The binder covers a loop-rich surface of cross-pathway control WD-repeat protein 2, a eukaryotic target. The target's aromatic residues W18, F66, W84, W151, W171 and Y195 share this surface with charged residues such as R37, R126, R283 and E286.

Target sequence: MASDQLRFLGSLEGHKGWVTAIATSQENPDMILTASRDKTIIVWQLTRDEDSYGYPKRILTGHNHFVSDVVISSDGQFALSSSWDHTLRLWDLNTGATTRRFVGHTSDVLSVSFSADNRQIVSGSRDKTIKLWNTLGECKYDIKDECHTEWVSCVRFSPNVSNPVIVSCGWDRVVKVWELSKFKLKTNHYGHTGYINTVSVSPDGSLAASGGKDGITMLWDLNEGKHLYSLEAGDIVNALVFSPNRYWLCAATASCVKIFDLESKSIVDELKPAYTDVQDEGRQPECVSIAWSADGQTLFAGFTDNQLRVWTVTS

Starting minibinder, 64 residues: MSLFDQFFDEYGNLLPAEKQRQLLIENGASPADLAAFDRIDADPNLSFVGREHAIAALLARMQS

Predicted complex (target, then binder):
Amino acid sequence: MASDQLRFLGSLEGHKGWVTAIATSQENPDMILTASRDKTIIVWQLTRDEDSYGYPKRILTGHNHFVSDVVISSDGQFALSSSWDHTLRLWDLNTGATTRRFVGHTSDVLSVSFSADNRQIVSGSRDKTIKLWNTLGECKYDIKDECHTEWVSCVRFSPNVSNPVIVSCGWDRVVKVWELSKFKLKTNHYGHTGYINTVSVSPDGSLAASGGKDGITMLWDLNEGKHLYSLEAGDIVNALVFSPNRYWLCAATASCVKIFDLESKSIVDELKPAYTDVQDEGRQPECVSIAWSADGQTLFAGFTDNQLRVWTVTS
Amino acid sequence: MSLFDQFFDEYGNLLPAEKQRQLLIENGASPADLAAFDRIDADPNLSFVGREHAIAALLARMQS
Repeated sequence: MASDQLRFLGSLEGHKGWVTAIATSQENPDMILTASRDKTIIVWQLTRDEDSYGYPKRILTGHNHFVSDVVISSDGQFALSSSWDHTLRLWDLNTGATTRRFVGHTSDVLSVSFSADNRQIVSGSRDKTIKLWNTLGECKYDIKDECHTEWVSCVRFSPNVSNPVIVSCGWDRVVKVWELSKFKLKTNHYGHTGYINTVSVSPDGSLAASGGKDGITMLWDLNEGKHLYSLEAGDIVNALVFSPNRYWLCAATASCVKIFDLESKSIVDELKPAYTDVQDEGRQPECVSIAWSADGQTLFAGFTDNQLRVWTVTS
Repeated sequence: MSLFDQFFDEYGNLLPAEKQRQLLIENGASPADLAAFDRIDADPNLSFVGREHAIAALLARMQS
């Protein structure tokens, strides 16, 4: 049962392919980045007008294939992207130029993350590996032992500085937690009955959420290494994000964006775009990417109809 | 470029089904593989992402 706690604000048009990832910044709250299958990243300037929520300020070009993920450094000065061209790229957001190319993966790179101090970079790939890089483009560590046996779909650094870990998920149906100090497997989390598309880590680093083919979002305690509970998303989960300021988890599913209250385990809201035109063979647009603004007031969602859609919390 | 990458046009949409099928044949798909593809293609309940993932899984099995 949906409640109306979020209000639609509008769409941002500019991409010519699926909007695959969205990055927001606390340091630059009027800037967001979107990655796309059109091989580009758009740097948006938000205006928050009723007629136009924002416009493309800059387009970052250089990747030779779909851009799969994009993140912004904590100081707001750099972007990091991953692509099906097997590379990562580090971008200077002041100039729009690539400052480093990261070469080493032998297949599509699906996910990328910065460490909290911006000194380490982790990537996950269809080559079934997880690679750790410095910001100079050097691969410092290649995680192959006890790594995923199928595609690595998502990797995330935990923001927890006192017990820093990397969380990964894959098409082998496993969520893995890696200890940073020795780059050693800490925990395997089993339970999913289908491939996993996405994993997200809570703002305090205490929880991970995973989702994929089986339509179940699983919550894991990262401190004790245990399954906490599951939420029924009801359809394939494409993306997950924790709210930065509420005890909410958002799941982009094939049918809608569902927002769960993690305390009550109830639905806060369900978001579905109004159709503008019927898509391929009558199928509706799907949300494949989501991100919150740093203050938790604005939700951005990227879709297979190339639209970036924006909602605000009403309360 | 991997075989899976060849299933997409320049805008990131899957090629028409007949071109996908031809790519499978050219890359050694068995009769069972082609039957699996035809079931994916005919399934009215698969979403855009669901169809893509089913194709990806099929290709992974063919290449293992």

The binder initially makes contact through helix 1 and the loop after it, and through helix 4 and the loop before it. All structures and binding effects described here are computed predictions, with no laboratory measurement behind them. Each step mutates the reference, meaning the best design so far.

## Step 1: F48R

F48R is predicted to strengthen binding and becomes the reference. The helix 4 phenylalanine lies against target D280 and R283. Arginine keeps the backbone hydrogen bond to target E286, reaches W18 and forms a salt bridge with D280. These gains may outweigh the nearby positive charge of target R283.

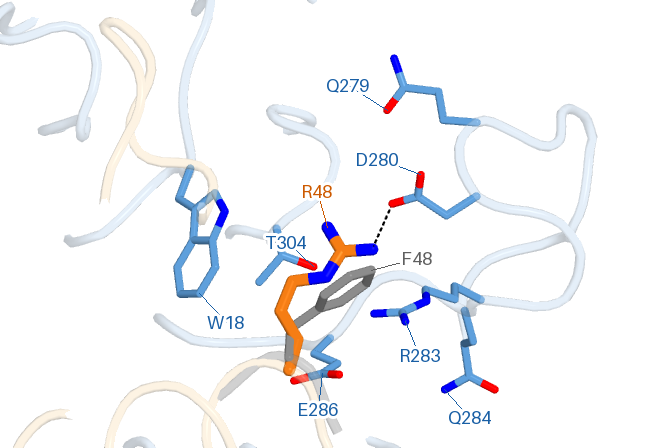
F48R near target W18, D280, R283 and E286, with the old side chain gray, the new one orange and target residues blue. Dashes in these pictures mark polar contacts in a single prediction; the text counts only contacts that most of the models share.

## Step 2: S47D+R48D+E52F

With S47D+R48D+E52F, predicted affinity falls sharply. The mutations remove the side chains that form salt bridges with target D280 and R37, and put an acid near E286. The variant cannot be placed reliably, and this step alone does not separate the three effects.

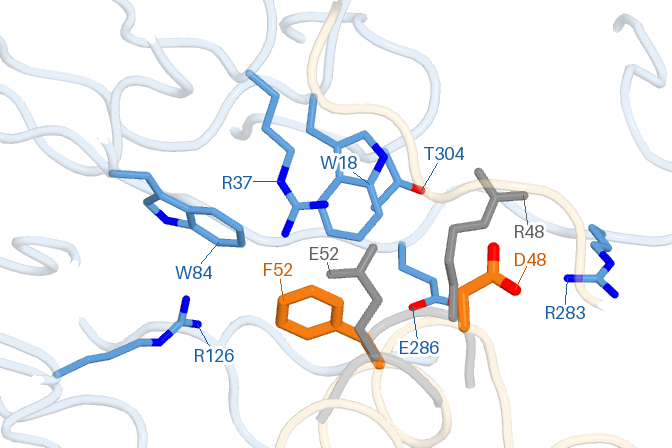
R48D and E52F overlaid on the reference pose, near target W18, R37, R283 and E286.

## Step 3: H53Q

H53Q raises predicted affinity and is carried forward. Histidine on helix 4 contacts target W171 and hydrogen-bonds to Y195. Glutamine stays against W171 but bonds to target N197, while binder A57 settles against Y195. The flexible amide may better suit this mixed aromatic and polar patch.

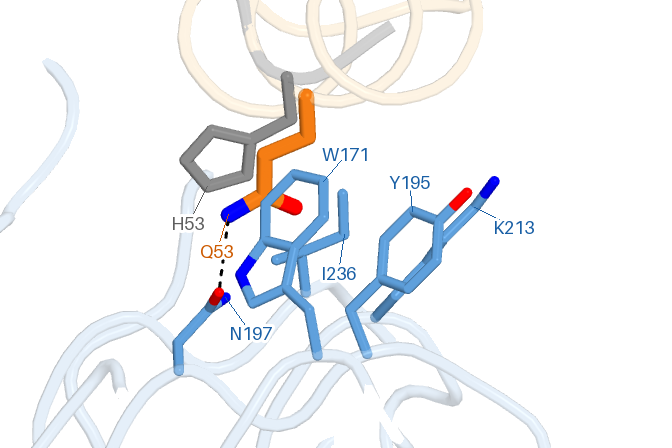
H53Q beside target W171, Y195 and N197.

## Step 4: R48Y

R48Y leaves predicted affinity about level, so the reference stands. Arginine now rests against target W18, E286 and T304, without the D280 salt bridge. Tyrosine contacts W18 and R283 and retains the backbone bond to E286, which may matter more than the side chain does.

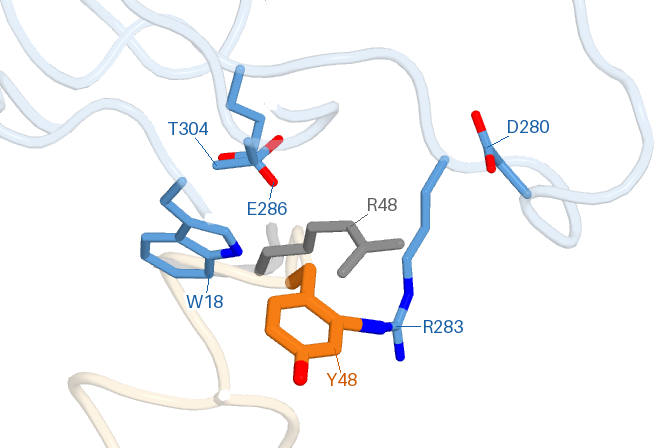
R48Y among target W18, R283, E286 and T304.

## Step 5: R48D

R48D makes little difference to predicted binding and is not kept. Aspartate forms a salt bridge with target R283, perhaps offset by the like charge of E286, and the backbone bond again survives. With both charges nearby, the target appears to accept either sign here.

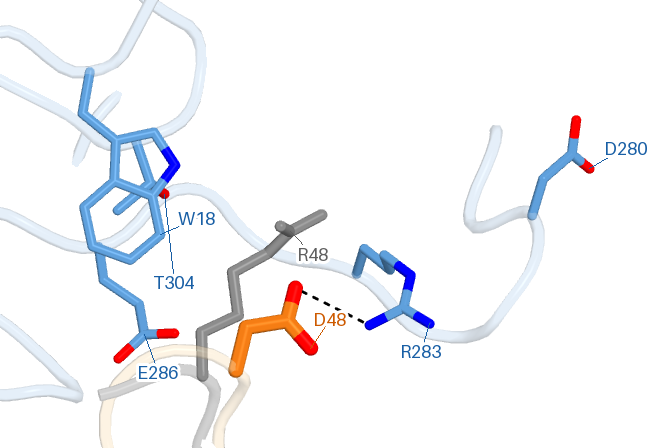
R48D near target D280, R283 and E286.

## Step 6: S47D

S47D alone is predicted to weaken binding greatly. The serine, in the loop before helix 4, only grazes target I236, A254, R283 and E286. No dependable pose emerges for aspartate, but a charge beside nonpolar residues and an acid is plausibly costly. This mutation could account for the loss in step 2.

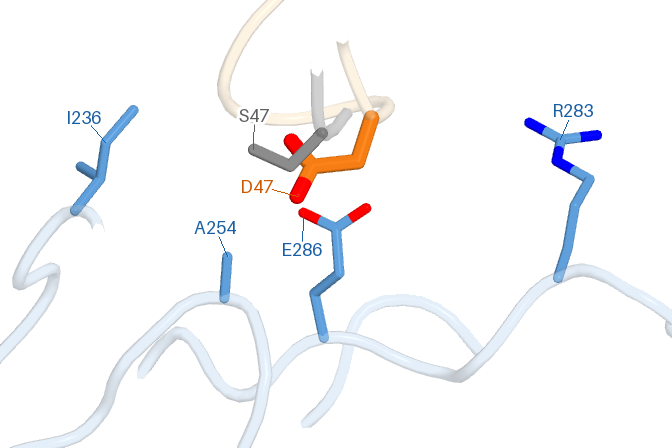
S47D beside target I236, A254, R283 and E286.

## Step 7: M1E+D33F+A57R

Predicted affinity rises with M1E+D33F+A57R, and all three mutations enter the reference. Binder E1 and F33 make no lasting target contact. On helix 4, R57 trades alanine's contact with target Y195 for a salt bridge to E150 and packing against W171. That is a plausible source of the gain, though it is not tested alone.

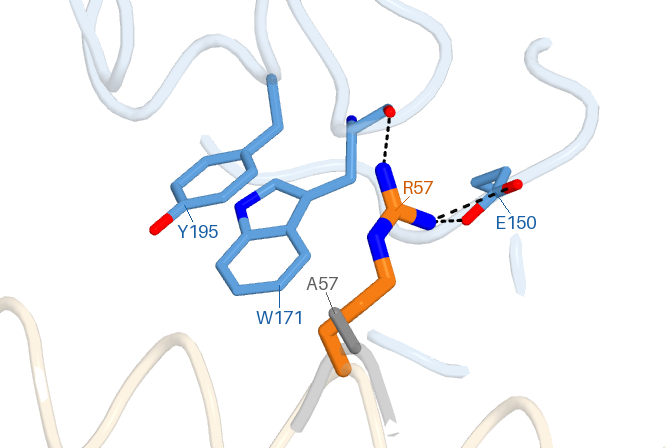
A57R near target E150, W171 and Y195.

## Step 8: S47D

In the updated reference, S47D again causes a steep fall in predicted affinity. Serine lightly brushes target A254 and E286, whereas the aspartate variant has no trustworthy placement. The mutations from step 7 evidently do not compensate.

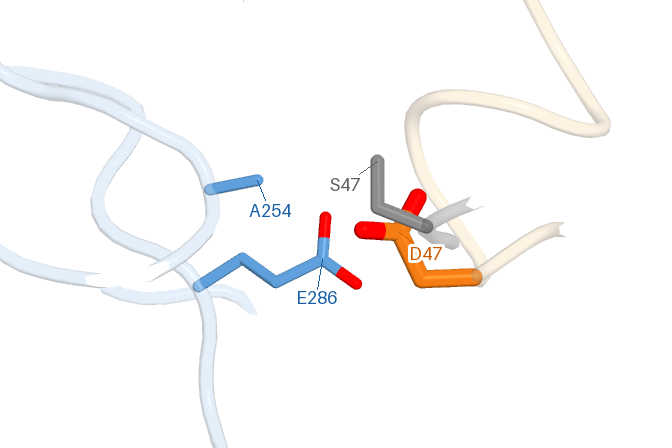
S47D next to target A254 and E286.

## Step 9: S47T+R57Y

S47T+R57Y is predicted to strengthen binding, and the pair is adopted. Threonine, a methyl group larger than serine, packs against target A254. Tyrosine replaces the salt bridge to target E150 with a hydrogen bond and lies against E150, W151 and W171. Its ring seems well suited to the two tryptophans.

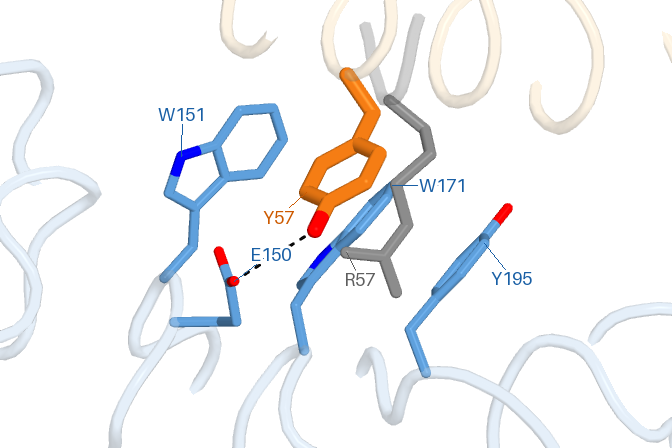
R57Y among target E150, W151 and W171.

## Step 10: Y57R

The reversal Y57R lowers predicted affinity, so tyrosine stays. Arginine retains only the contact with target W171, giving up E150 and W151. Because binder T47 is unchanged, this comparison supports a contribution from the tyrosine itself.

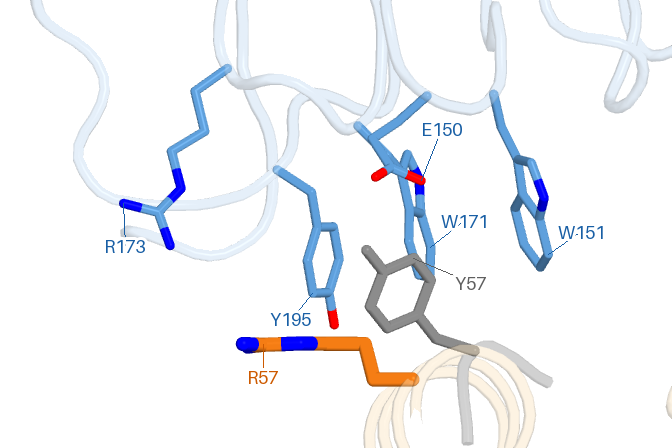
Y57R near target E150, W151, W171 and R173.

## Step 11: D5R

D5R is predicted to weaken binding. On helix 1, aspartate hydrogen-bonds to target H65, while arginine bonds to H86 and lies against H65 and W84. Elsewhere, binder Y57 loses its contacts with target E150 and W151, which may outweigh the local gains.

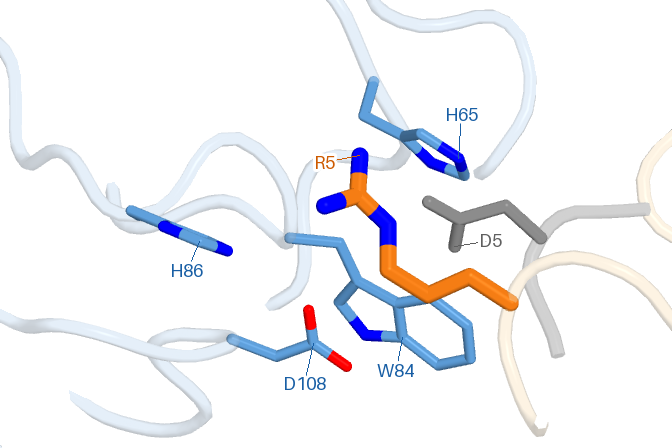
D5R beside target H65, W84, H86 and D108.

## Step 12: D5S+G12S+Y57K

Predicted affinity falls a long way with D5S+G12S+Y57K. Binder S5 lacks the hydrogen bond to target H65, although S12 adds packing against target R37 and F66. Binder K57 loses target E150 and W151 and sits near positively charged R173. The bond from binder Q53 to target N197 also disappears, and no single mutation can be blamed.

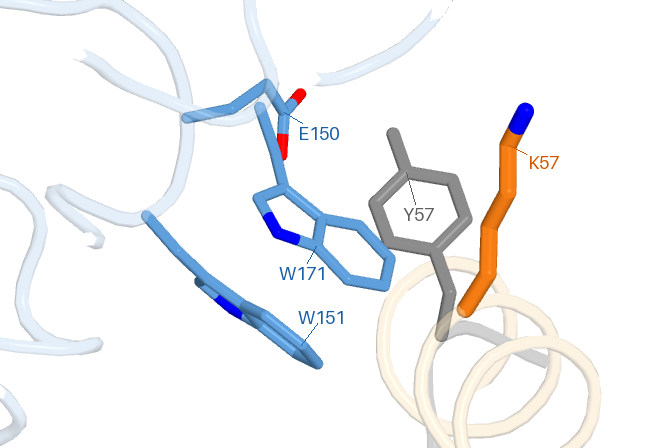
Y57K near target E150, W151 and W171.

## Step 13: Y11Q+V49I+Q53F

Y11Q+V49I+Q53F is predicted to weaken binding severely. In the reference, Y11 hardly meets the target, V49 nestles against target W18, N238 and E286, and Q53 hydrogen-bonds to target Y195 and N197. Added bulk or the lost amide could be responsible, but the variant's pose is too uncertain to tell.

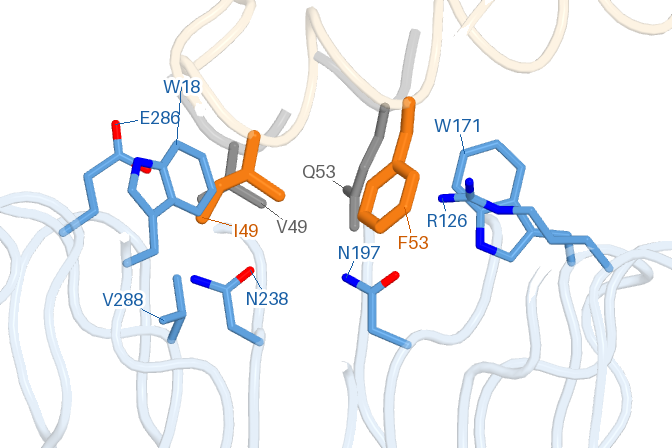
V49I and Q53F with target W18, W171, N197, N238 and E286.

## Step 14: A56E

A56E sharply lowers predicted affinity. Glutamate keeps alanine's contact with target W151 and even adds a salt bridge to R126. However, binder N13 loses its hydrogen bond to target W18, and binder V49 leaves target N238. Stripping water from a charge at this helix 4 position may cost more than the bridge returns.

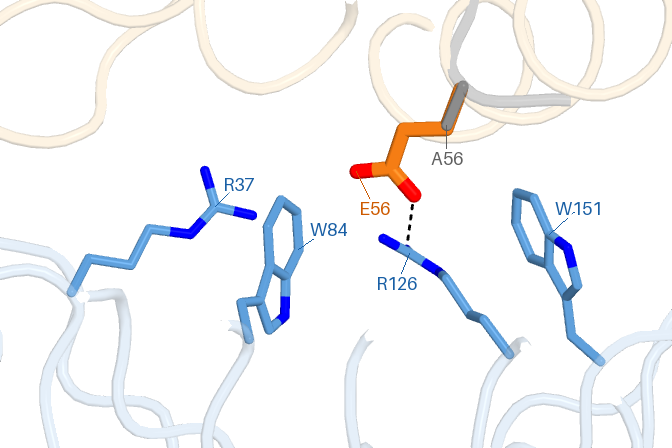
A56E among target R37, W84, R126 and W151.

## Step 15: Q53I

A large fall in predicted affinity follows Q53I. Isoleucine still lies against target W171 and Y195 but cannot hydrogen-bond to Y195 or N197. Bonds from binder D5 to target H65 and from binder Y57 to target E150 also vanish. Packing alone appears insufficient at position 53.

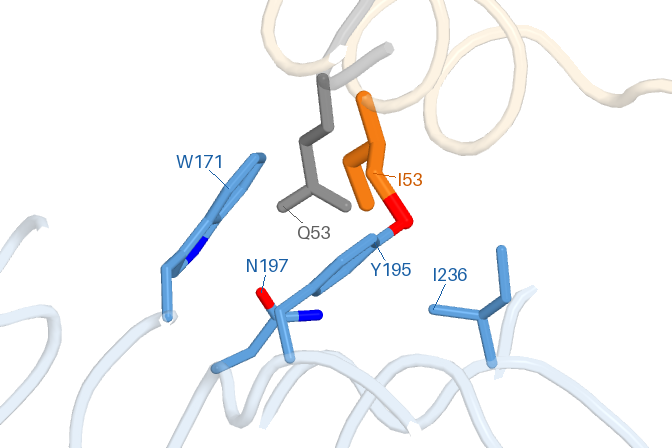
Q53I beside target W171, Y195 and N197.

## Step 16: A32E+R61E

A32E+R61E is predicted to weaken binding. Binder position 32, on helix 3, has no persistent target contact in either form. R61 on helix 4 forms a salt bridge with target E150 that glutamate cannot make. This is the likelier cause, though the mutations are not tested separately.

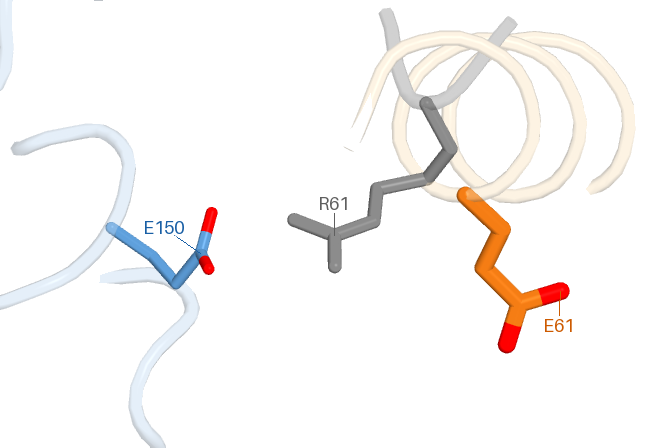
R61E and target E150.

## Step 17: A56M

Predicted affinity is essentially unchanged by A56M, and alanine is retained. Methionine keeps target W151 and reaches W84, but binder F4 loses its own W84 contact, perhaps an even trade. Set beside A56E, this suggests that position 56 tolerates size better than negative charge.

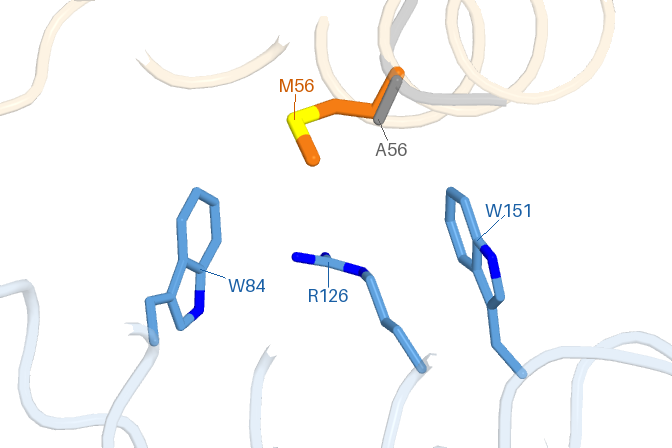
A56M near target W84, R126 and W151.

## The resulting design

The best design is the reference from step 9, carrying M1E+D33F+S47T+F48R+H53Q+A57Y relative to the start. Its predicted affinity is far higher than the starting design's, and its interface is modelled with confidence.

Final sequence: ESLFDQFFDEYGNLLPAEKQRQLLIENGASPAFLAAFDRIDADPNLTRVGREQAIAYLLARMQS

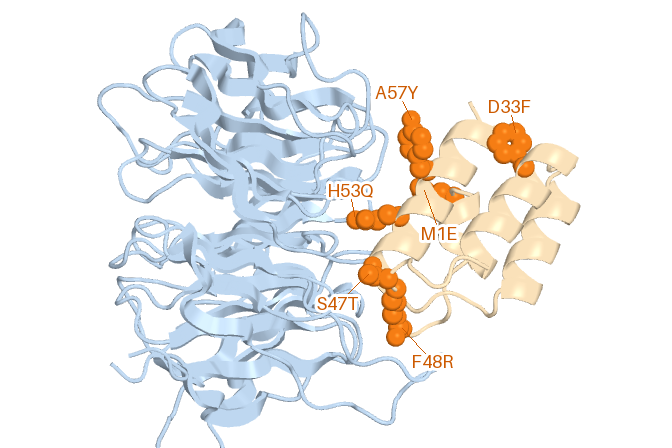
The whole final complex, with the target pale blue, the binder pale orange and side chains that differ from the start as orange spheres.

The predictions favor an interface carried largely by binder helix 4, with side chains that both pack and hydrogen-bond. Glutamine at 53 suits target W171, Y195 and N197, while tyrosine at 57 suits target E150, W151 and W171, probably helped by arginine at 61. Binder positions 48 and 49 hold target E286 through their backbones, and arginine, tyrosine and aspartate fare similarly at 48.

Elsewhere on the binder, the predictions favor a small neutral residue at 47, a nonpolar one at 56, and aspartate over arginine at 5, beside the F4 and F8 contacts with target W84. They argue against acids at 47, 56 and probably 61, a purely hydrophobic residue at 53, and a basic residue in place of Y57.